# Substitutions in a nanobody designed against ferrous iron transport protein A

The target is ferrous iron transport protein A from Chloroflexota: MMTGQTTLDQLQPGVKARVISLANTGTERRRFMDLGILPGARIEVELQNPLGDPTAYRIRGAVIALRREQANQIAITMEEETERQ

The starting nanobody, numbered sequentially along its chain: QLQLVESGGGLVQAGGSMRLSCAASGSVSNDFSGWHRQAPGKQRELVAAIRGGKTKYDDSVKGRFTISRDNTKNTVYLQMNSLKVEDTAVYYCARIVIDGGDGDLYWGQGTQVTVSS

This is the structural model for those sequences.
């Protein structure tokens, strides 16, 4: 088991992760949970912003763009990079 | 719902120049704008990005391509100089717009750029 808990803003393209918890509050937290950002959900980078902010993420079939300050409140655990062949 | 309209693509000889435009259908924040391309048999890849006063380019186009924006027209441009056959691809603009909390990712329809030798 890796000790690699980190935050969503650290997730790189091609690396799959699972949500551990959300520290976001209020309306933001409710909206993220409605979009499926829940403990255990898979999340990936859809479009990385090479200029640092914002980044688009995919959860199930939805795409949501977050600023670093929003994403750094979402704890994740990284899974190994998926390889095919 | 924001719509992106790309224009300016077409056929050009190697060594030539071309300017792509990506106009947005409404007033938008400029949180991220970028150009991506997809060549036959390849995955879509970032070509250039702009946010605020900062830009970033793929190494293969650095020094030849310039991304810029005109906020009064809600338009992002890609000036492509010294074009090579390997620049042949469908070019897509992307924008990330954050309004009031979380944001959305938008793509244009794509415009074909074909560079002949």
């Amino acid at each position: 088991m890796m000790t690699g808990q980190t935050t969503l803003d650290q997730l790189q393209p091609g690396v799959k992760a699972r949500v551990i918890s959300l520290a976001n509050t209020g309306t933001e937290r409710r909206r993220f949970m409605d979009l499926g950002i829940l403990p255990g959900a898979r999340i990936e980078v859809e479009l990385q912003n090479p200029l640092g902010d914002p980044t688009a993420y995919r959860i199930r079939g939805a795409v949501i763009a977050l600023r670093r300050e929003q994403a750094n409140q979402i704890a994740i655990t990284m899974e190994e990079e998926t390889e095919r062949q | 719902q924001l719509q992106l309209v790309e224009s300016g693509g077409g056929l050009v000889q190697a060594g030539g120049s071309m300017r792509l435009s990506c106009a947005a259908s409404g007033s938008v924040s400029n949180d991220f704008s970028g150009w991506h391309r997809q060549a036959p048999g390849k995955q879509r890849e970032l070509v250039a990005a702009i946010r605020g006063g900062k830009t970033k380019y793929d190494d293969s186009v650095k020094g030849r391509f310039t991304i810029s924006r005109d906020n009064t027209k809600n338009t992002v441009y890609l000036q492509m100089n010294s074009l090579k056959v390997e620049d042949t691809a469908v070019y897509y603009c992307a924008r990330i717009v954050i309004d009031g909390g979380d944001g959305d990712l938008y793509w244009g329809q794509g415009t074909q750029v074909t560079v002949s030798s």

Every structure and binding outcome here is a computed prediction, not a measurement.

1. We begin with D31Y and I96F, and this variant scores far below the starting design, our first template. In the template, binder D31 in CDR1 forms a salt bridge with target R67 and rests on target P54, while I96 in CDR3 lies against target L47 and P54. The variant cannot be placed reliably on the target. Lost charge or added bulk could be responsible, and we keep the template.

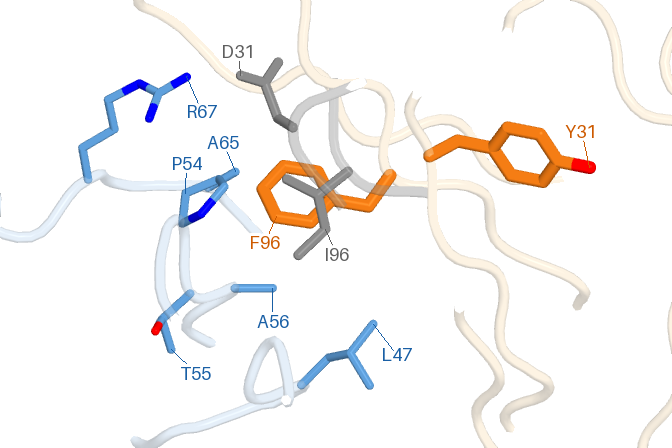
I96F and D31Y near target L47, P54 and R67, with old side chains in gray, new ones in orange and target residues in blue. In every panel, a dashed line is a polar contact in that particular model; a bond that most other predictions lack is treated as absent in the text.

2. With A49V and L105W, predicted binding is far weaker. The template's A49 in CDR2 meets target P50, and its L105 in CDR3 covers a hydrophobic patch made of target L47, A56 and V63. Both replacements are larger, so crowding is plausible, but there is no dependable model of the complex to show it.

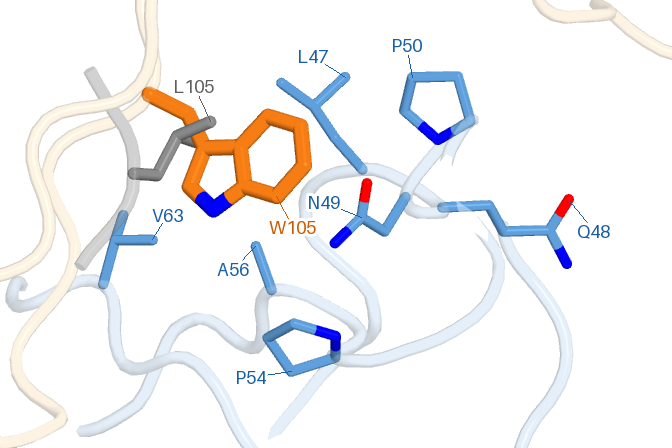
L105W beside target L47, A56 and V63.

3. Next come F32I and L105D, which together underperform the template in silico by a wide margin. Before the change, binder F32 in CDR1 lies against target L47 and N49; afterwards the nanobody's position is uncertain. A charged aspartate probably suits the nonpolar patch under L105 poorly, although losing the aromatic ring may also count.

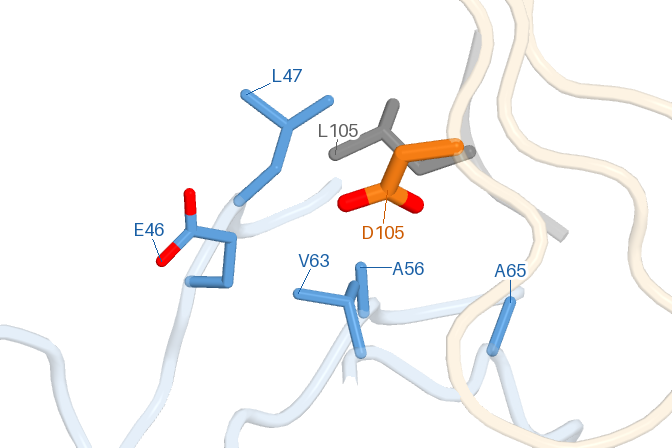
L105D laid onto the earlier design's pose, near target L47, A56 and V63.

4. The CDR2 pair R51N and K56F is predicted to strengthen binding. Binder N51 keeps the arginine's contact with target L51 and its hydrogen bond to the backbone of target D53, though it no longer packs against D53. Binder F56 settles onto target P50 and L51, which the lysine only grazes, and binder A49 loses its contact with P50. An aromatic ring plausibly suits this nonpolar stretch of loop, but we cannot divide the credit. Both substitutions enter the template.

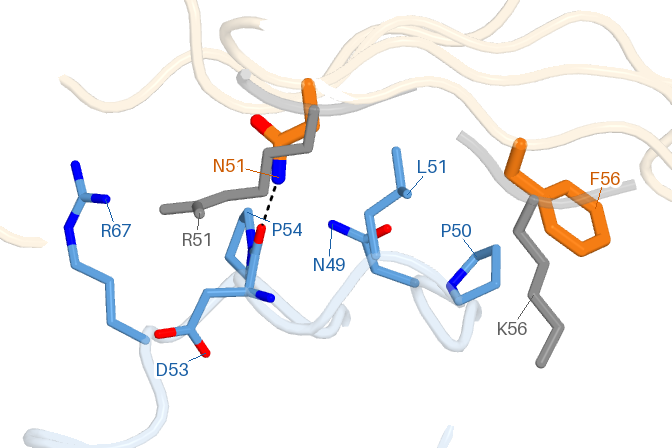
R51N and K56F alongside target P50, L51 and D53.

5. G103A, on its own, scores far below the new template. Binder G103 in CDR3 makes a main-chain hydrogen bond to the backbone of A65, in a target strand. With alanine, no convincing arrangement emerges. Perhaps this close approach leaves no room for a methyl group, or requires backbone angles that favor glycine.

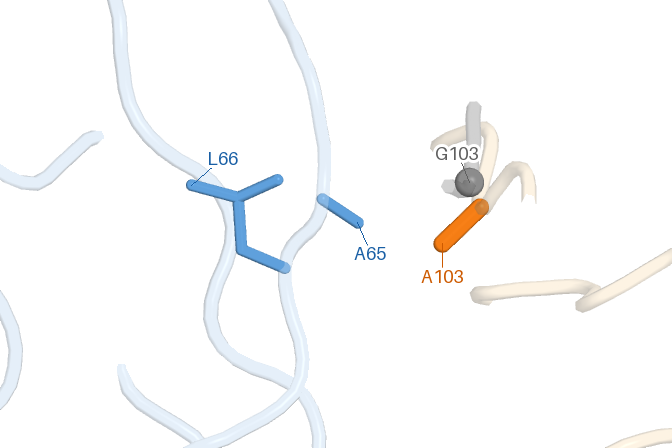
G103A next to target A65 and L66.

6. One residue along in CDR3, D102S gives stronger predicted binding. The aspartate contacts target R31, F32 and I64, with a salt bridge to R31; serine keeps only F32 and I64. Meanwhile binder I98 gains contact with target A65, and the backbone of binder G101 loses its hydrogen bond to target Q70. A small neutral residue may fit beside these hydrophobic side chains well enough to outweigh a salt bridge. We carry S102 forward.

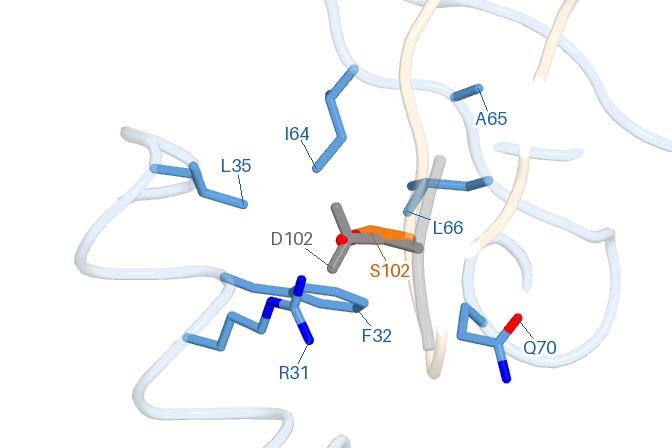
D102S among target R31, F32 and I64.

7. Now take F56K with S102D, two returns to starting residues: predicted binding is much weaker. The salt bridge to target R31 and the hydrogen bond to target Q70 reappear, and this time binder K56 does lie against target P50 and L51. The contacts alone do not explain the drop, though its direction agrees with variants 4 and 6.

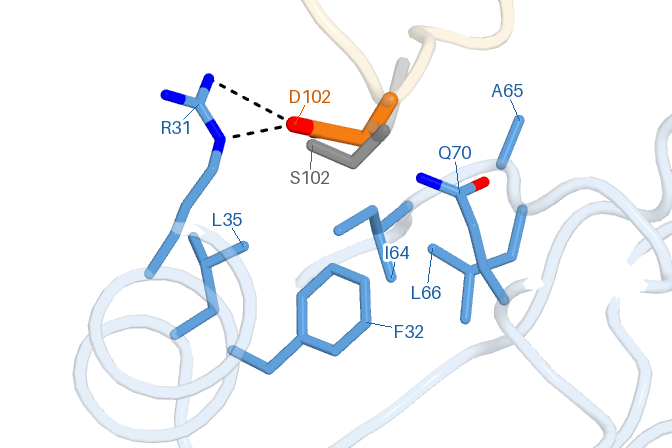
S102D with target R31, I64 and Q70.

8. The variant carrying K54W and G103I greatly underperforms in silico. In the template, K54 in CDR2 touches target L51 and G103 pairs with the backbone of target A65; the variant has no trustworthy placement. Given the alanine result, a branched isoleucine at 103 is a likely culprit, but the tryptophan's share is unknown.

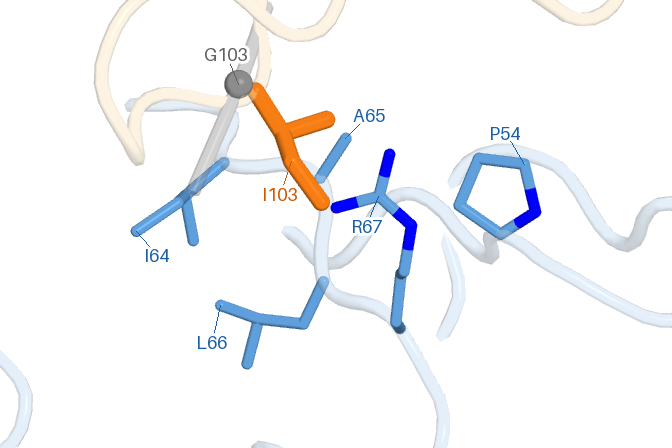
G103I superimposed on the earlier design's pose, near target I64, A65 and L66.

9. Combining F56K with L105N is predicted to weaken binding sharply. The substitutions remove the ring lying on target P50 and L51 and the leucine covering target L47, A56 and V63, and the complex is no longer modelled with confidence. Making both sites polar probably gives up too much hydrophobic packing.

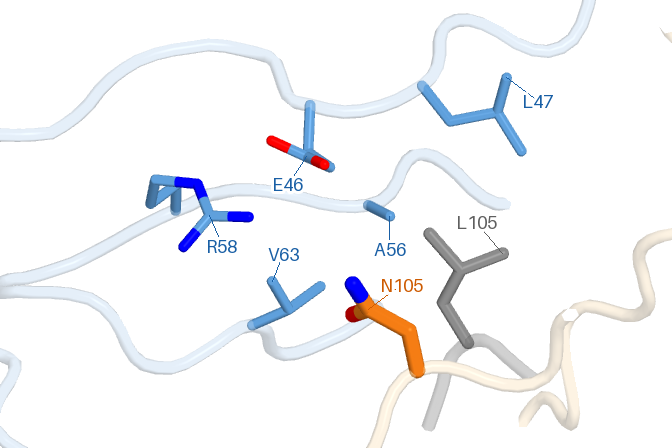
L105N overlaid on the earlier design's pose, beside target L47, A56 and V63.

10. S102G scores below the template. Where the binder's serine sits against target F32 and I64, glycine only brushes target R31, I64, A65, L66 and Q70. Serine thus ranks above both aspartate and glycine, which suggests that a small uncharged side chain is useful here, whether for contact or for steadying the loop.

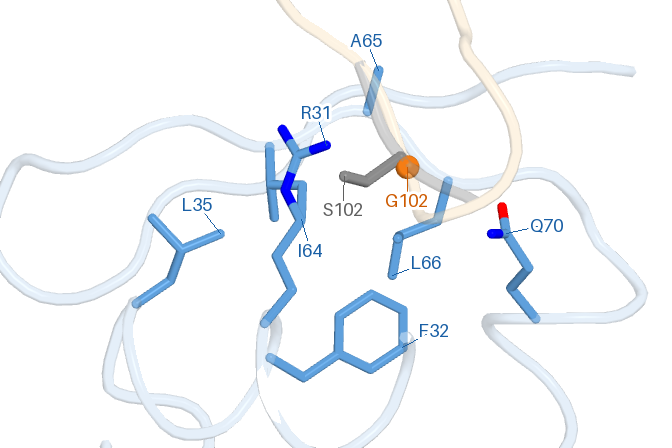
S102G near target R31, F32 and I64.

11. When we make F56P, predicted binding is far weaker. Proline still meets target P50 and L51, so the contact partners offer no explanation. It may cover them less well than phenylalanine does, or its constrained backbone may strain CDR2.

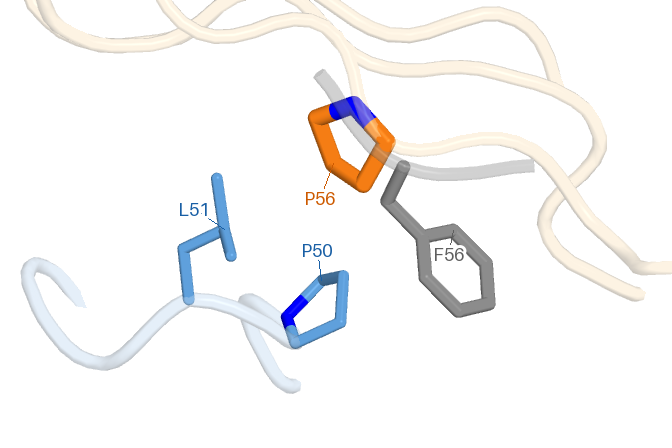
F56P against target P50 and L51.

12. T55L together with L105Q scores far below the template. The nanobody adopts a different pose, in which Q105 hydrogen-bonds to the backbone of target I20 and contacts target S21 and P39. In CDR2, T55 skims target L51, whereas L55 has no consistent partner. The glutamine's new contacts do not appear to compensate for leaving the hydrophobic patch.

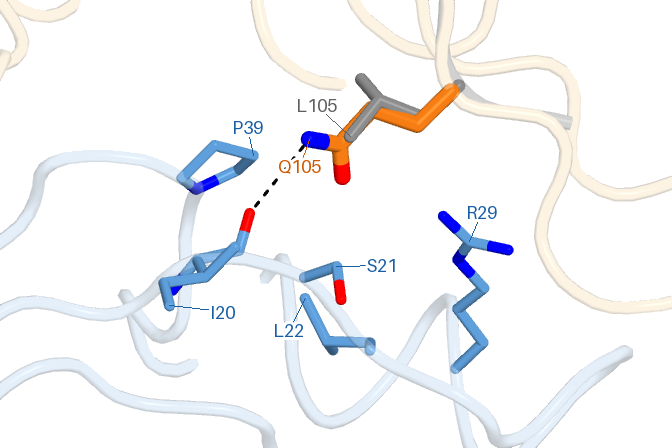
L105Q with the old binder laid onto the new pose, near target I20, S21 and P39.

13. With G52D and G101Y, the variant outperforms the template in silico. Position 52 in CDR2 has no lasting contact with the target before or after. In CDR3, the glycine's glancing contacts give way to a tyrosine resting on E28 and F32 of a target helix. Aromatic packing is a reasonable explanation, although an indirect effect of D52 remains possible. The template takes on both substitutions.

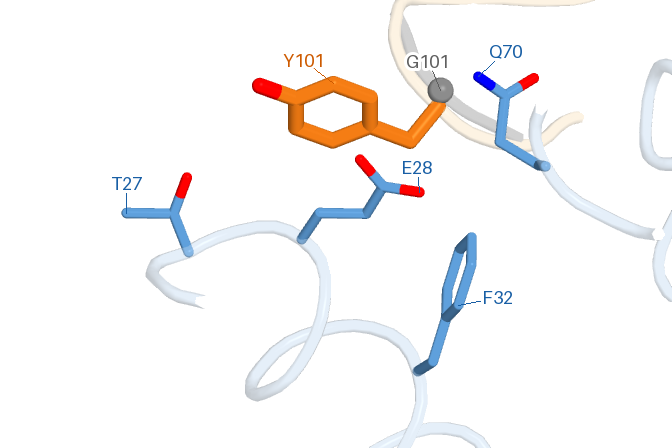
G101Y beside target E28 and F32.

14. F32L and I50L are jointly predicted to weaken binding. Binder L32 keeps target N49 but loses target L47, and framework W107, which contacts L47 in the current template, loses it too. Position 50 in CDR2 only grazes target L51 with either residue. Thinner coverage of L47 may be the cost, though neither substitution is tested alone.

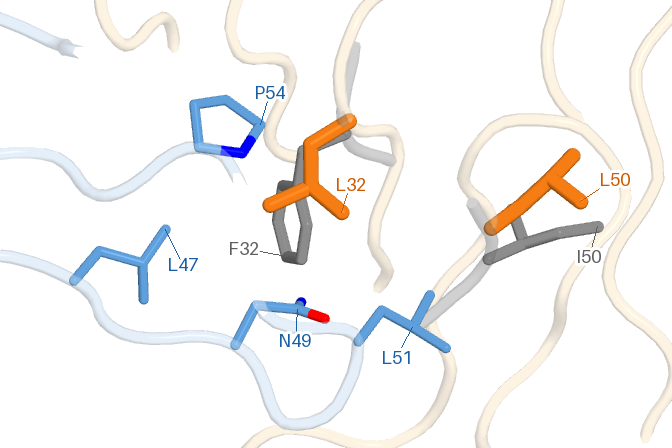
F32L and I50L with target L47, N49 and L51.

15. D31Y, this time by itself, underperforms the template in silico. The salt bridge to target R67 and the contact with target P54 disappear, and the tyrosine finds no stable partner. Binder F32 and W107 also come away from target L47. This aspartate seems to earn its place, possibly by also helping to seat the surrounding interface.

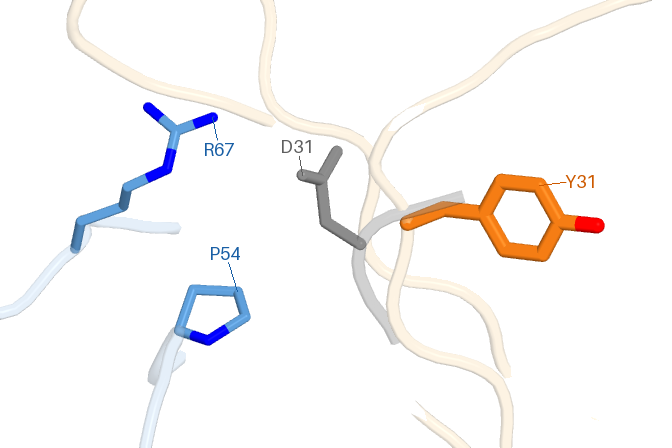
D31Y near target P54 and R67.

16. For N51E with L105M, predicted binding is much weaker. Binder E51 hydrogen-bonds to target N49, giving up the asparagine's contact with target L51 and its bond to the D53 backbone. Methionine retains target L47, A56 and V63, although binder W107 loses L47. The contacts point toward position 51, but a poorer fit of the flexible methionine could contribute.

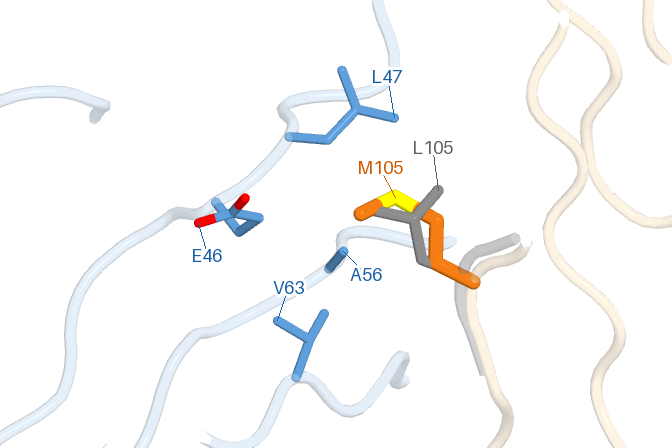
L105M against target L47, A56 and V63.

The best design overall is variant 13, which carries R51N, G52D, K56F, G101Y and D102S and scores far above the start, with a confidently predicted interface: QLQLVESGGGLVQAGGSMRLSCAASGSVSNDFSGWHRQAPGKQRELVAAINDGKTFYDDSVKGRFTISRDNTKNTVYLQMNSLKVEDTAVYYCARIVIDGYSGDLYWGQGTQVTVSS

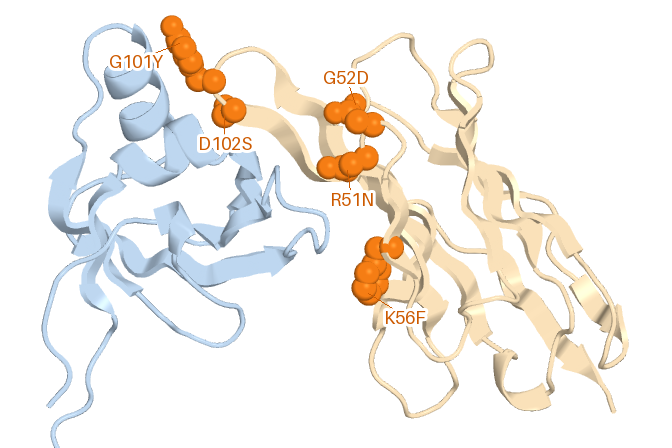
The whole final complex, with the target in pale blue, the binder in pale orange and side chains that differ from the start as orange spheres.

So what does this target want from a binder? The predictions favor hydrophobic cover around target L47, supplied by binder F32 and L105 with framework H36 and W107. Along the adjoining target loop, they favor phenylalanine at binder position 56 over P50 and L51, with framework L46 also on P50 and binder N51 bonding to the D53 backbone. Binder I96 and I98 add nonpolar contact with target P54, and aspartate at binder position 31 pairs with target R67.

In the middle of CDR3, the favored combination is tyrosine at 101 against the target helix, tested only alongside D52, then a small neutral serine at 102, and glycine at 103 for the backbone bond to target A65.

The predictions argue against a side chain at binder position 103, proline at 56, tyrosine at 31, and aspartate or glycine at 102, even though that aspartate makes a salt bridge. They also favor keeping leucine at 105: every variant replacing it scores far below its template, although each carries a second substitution.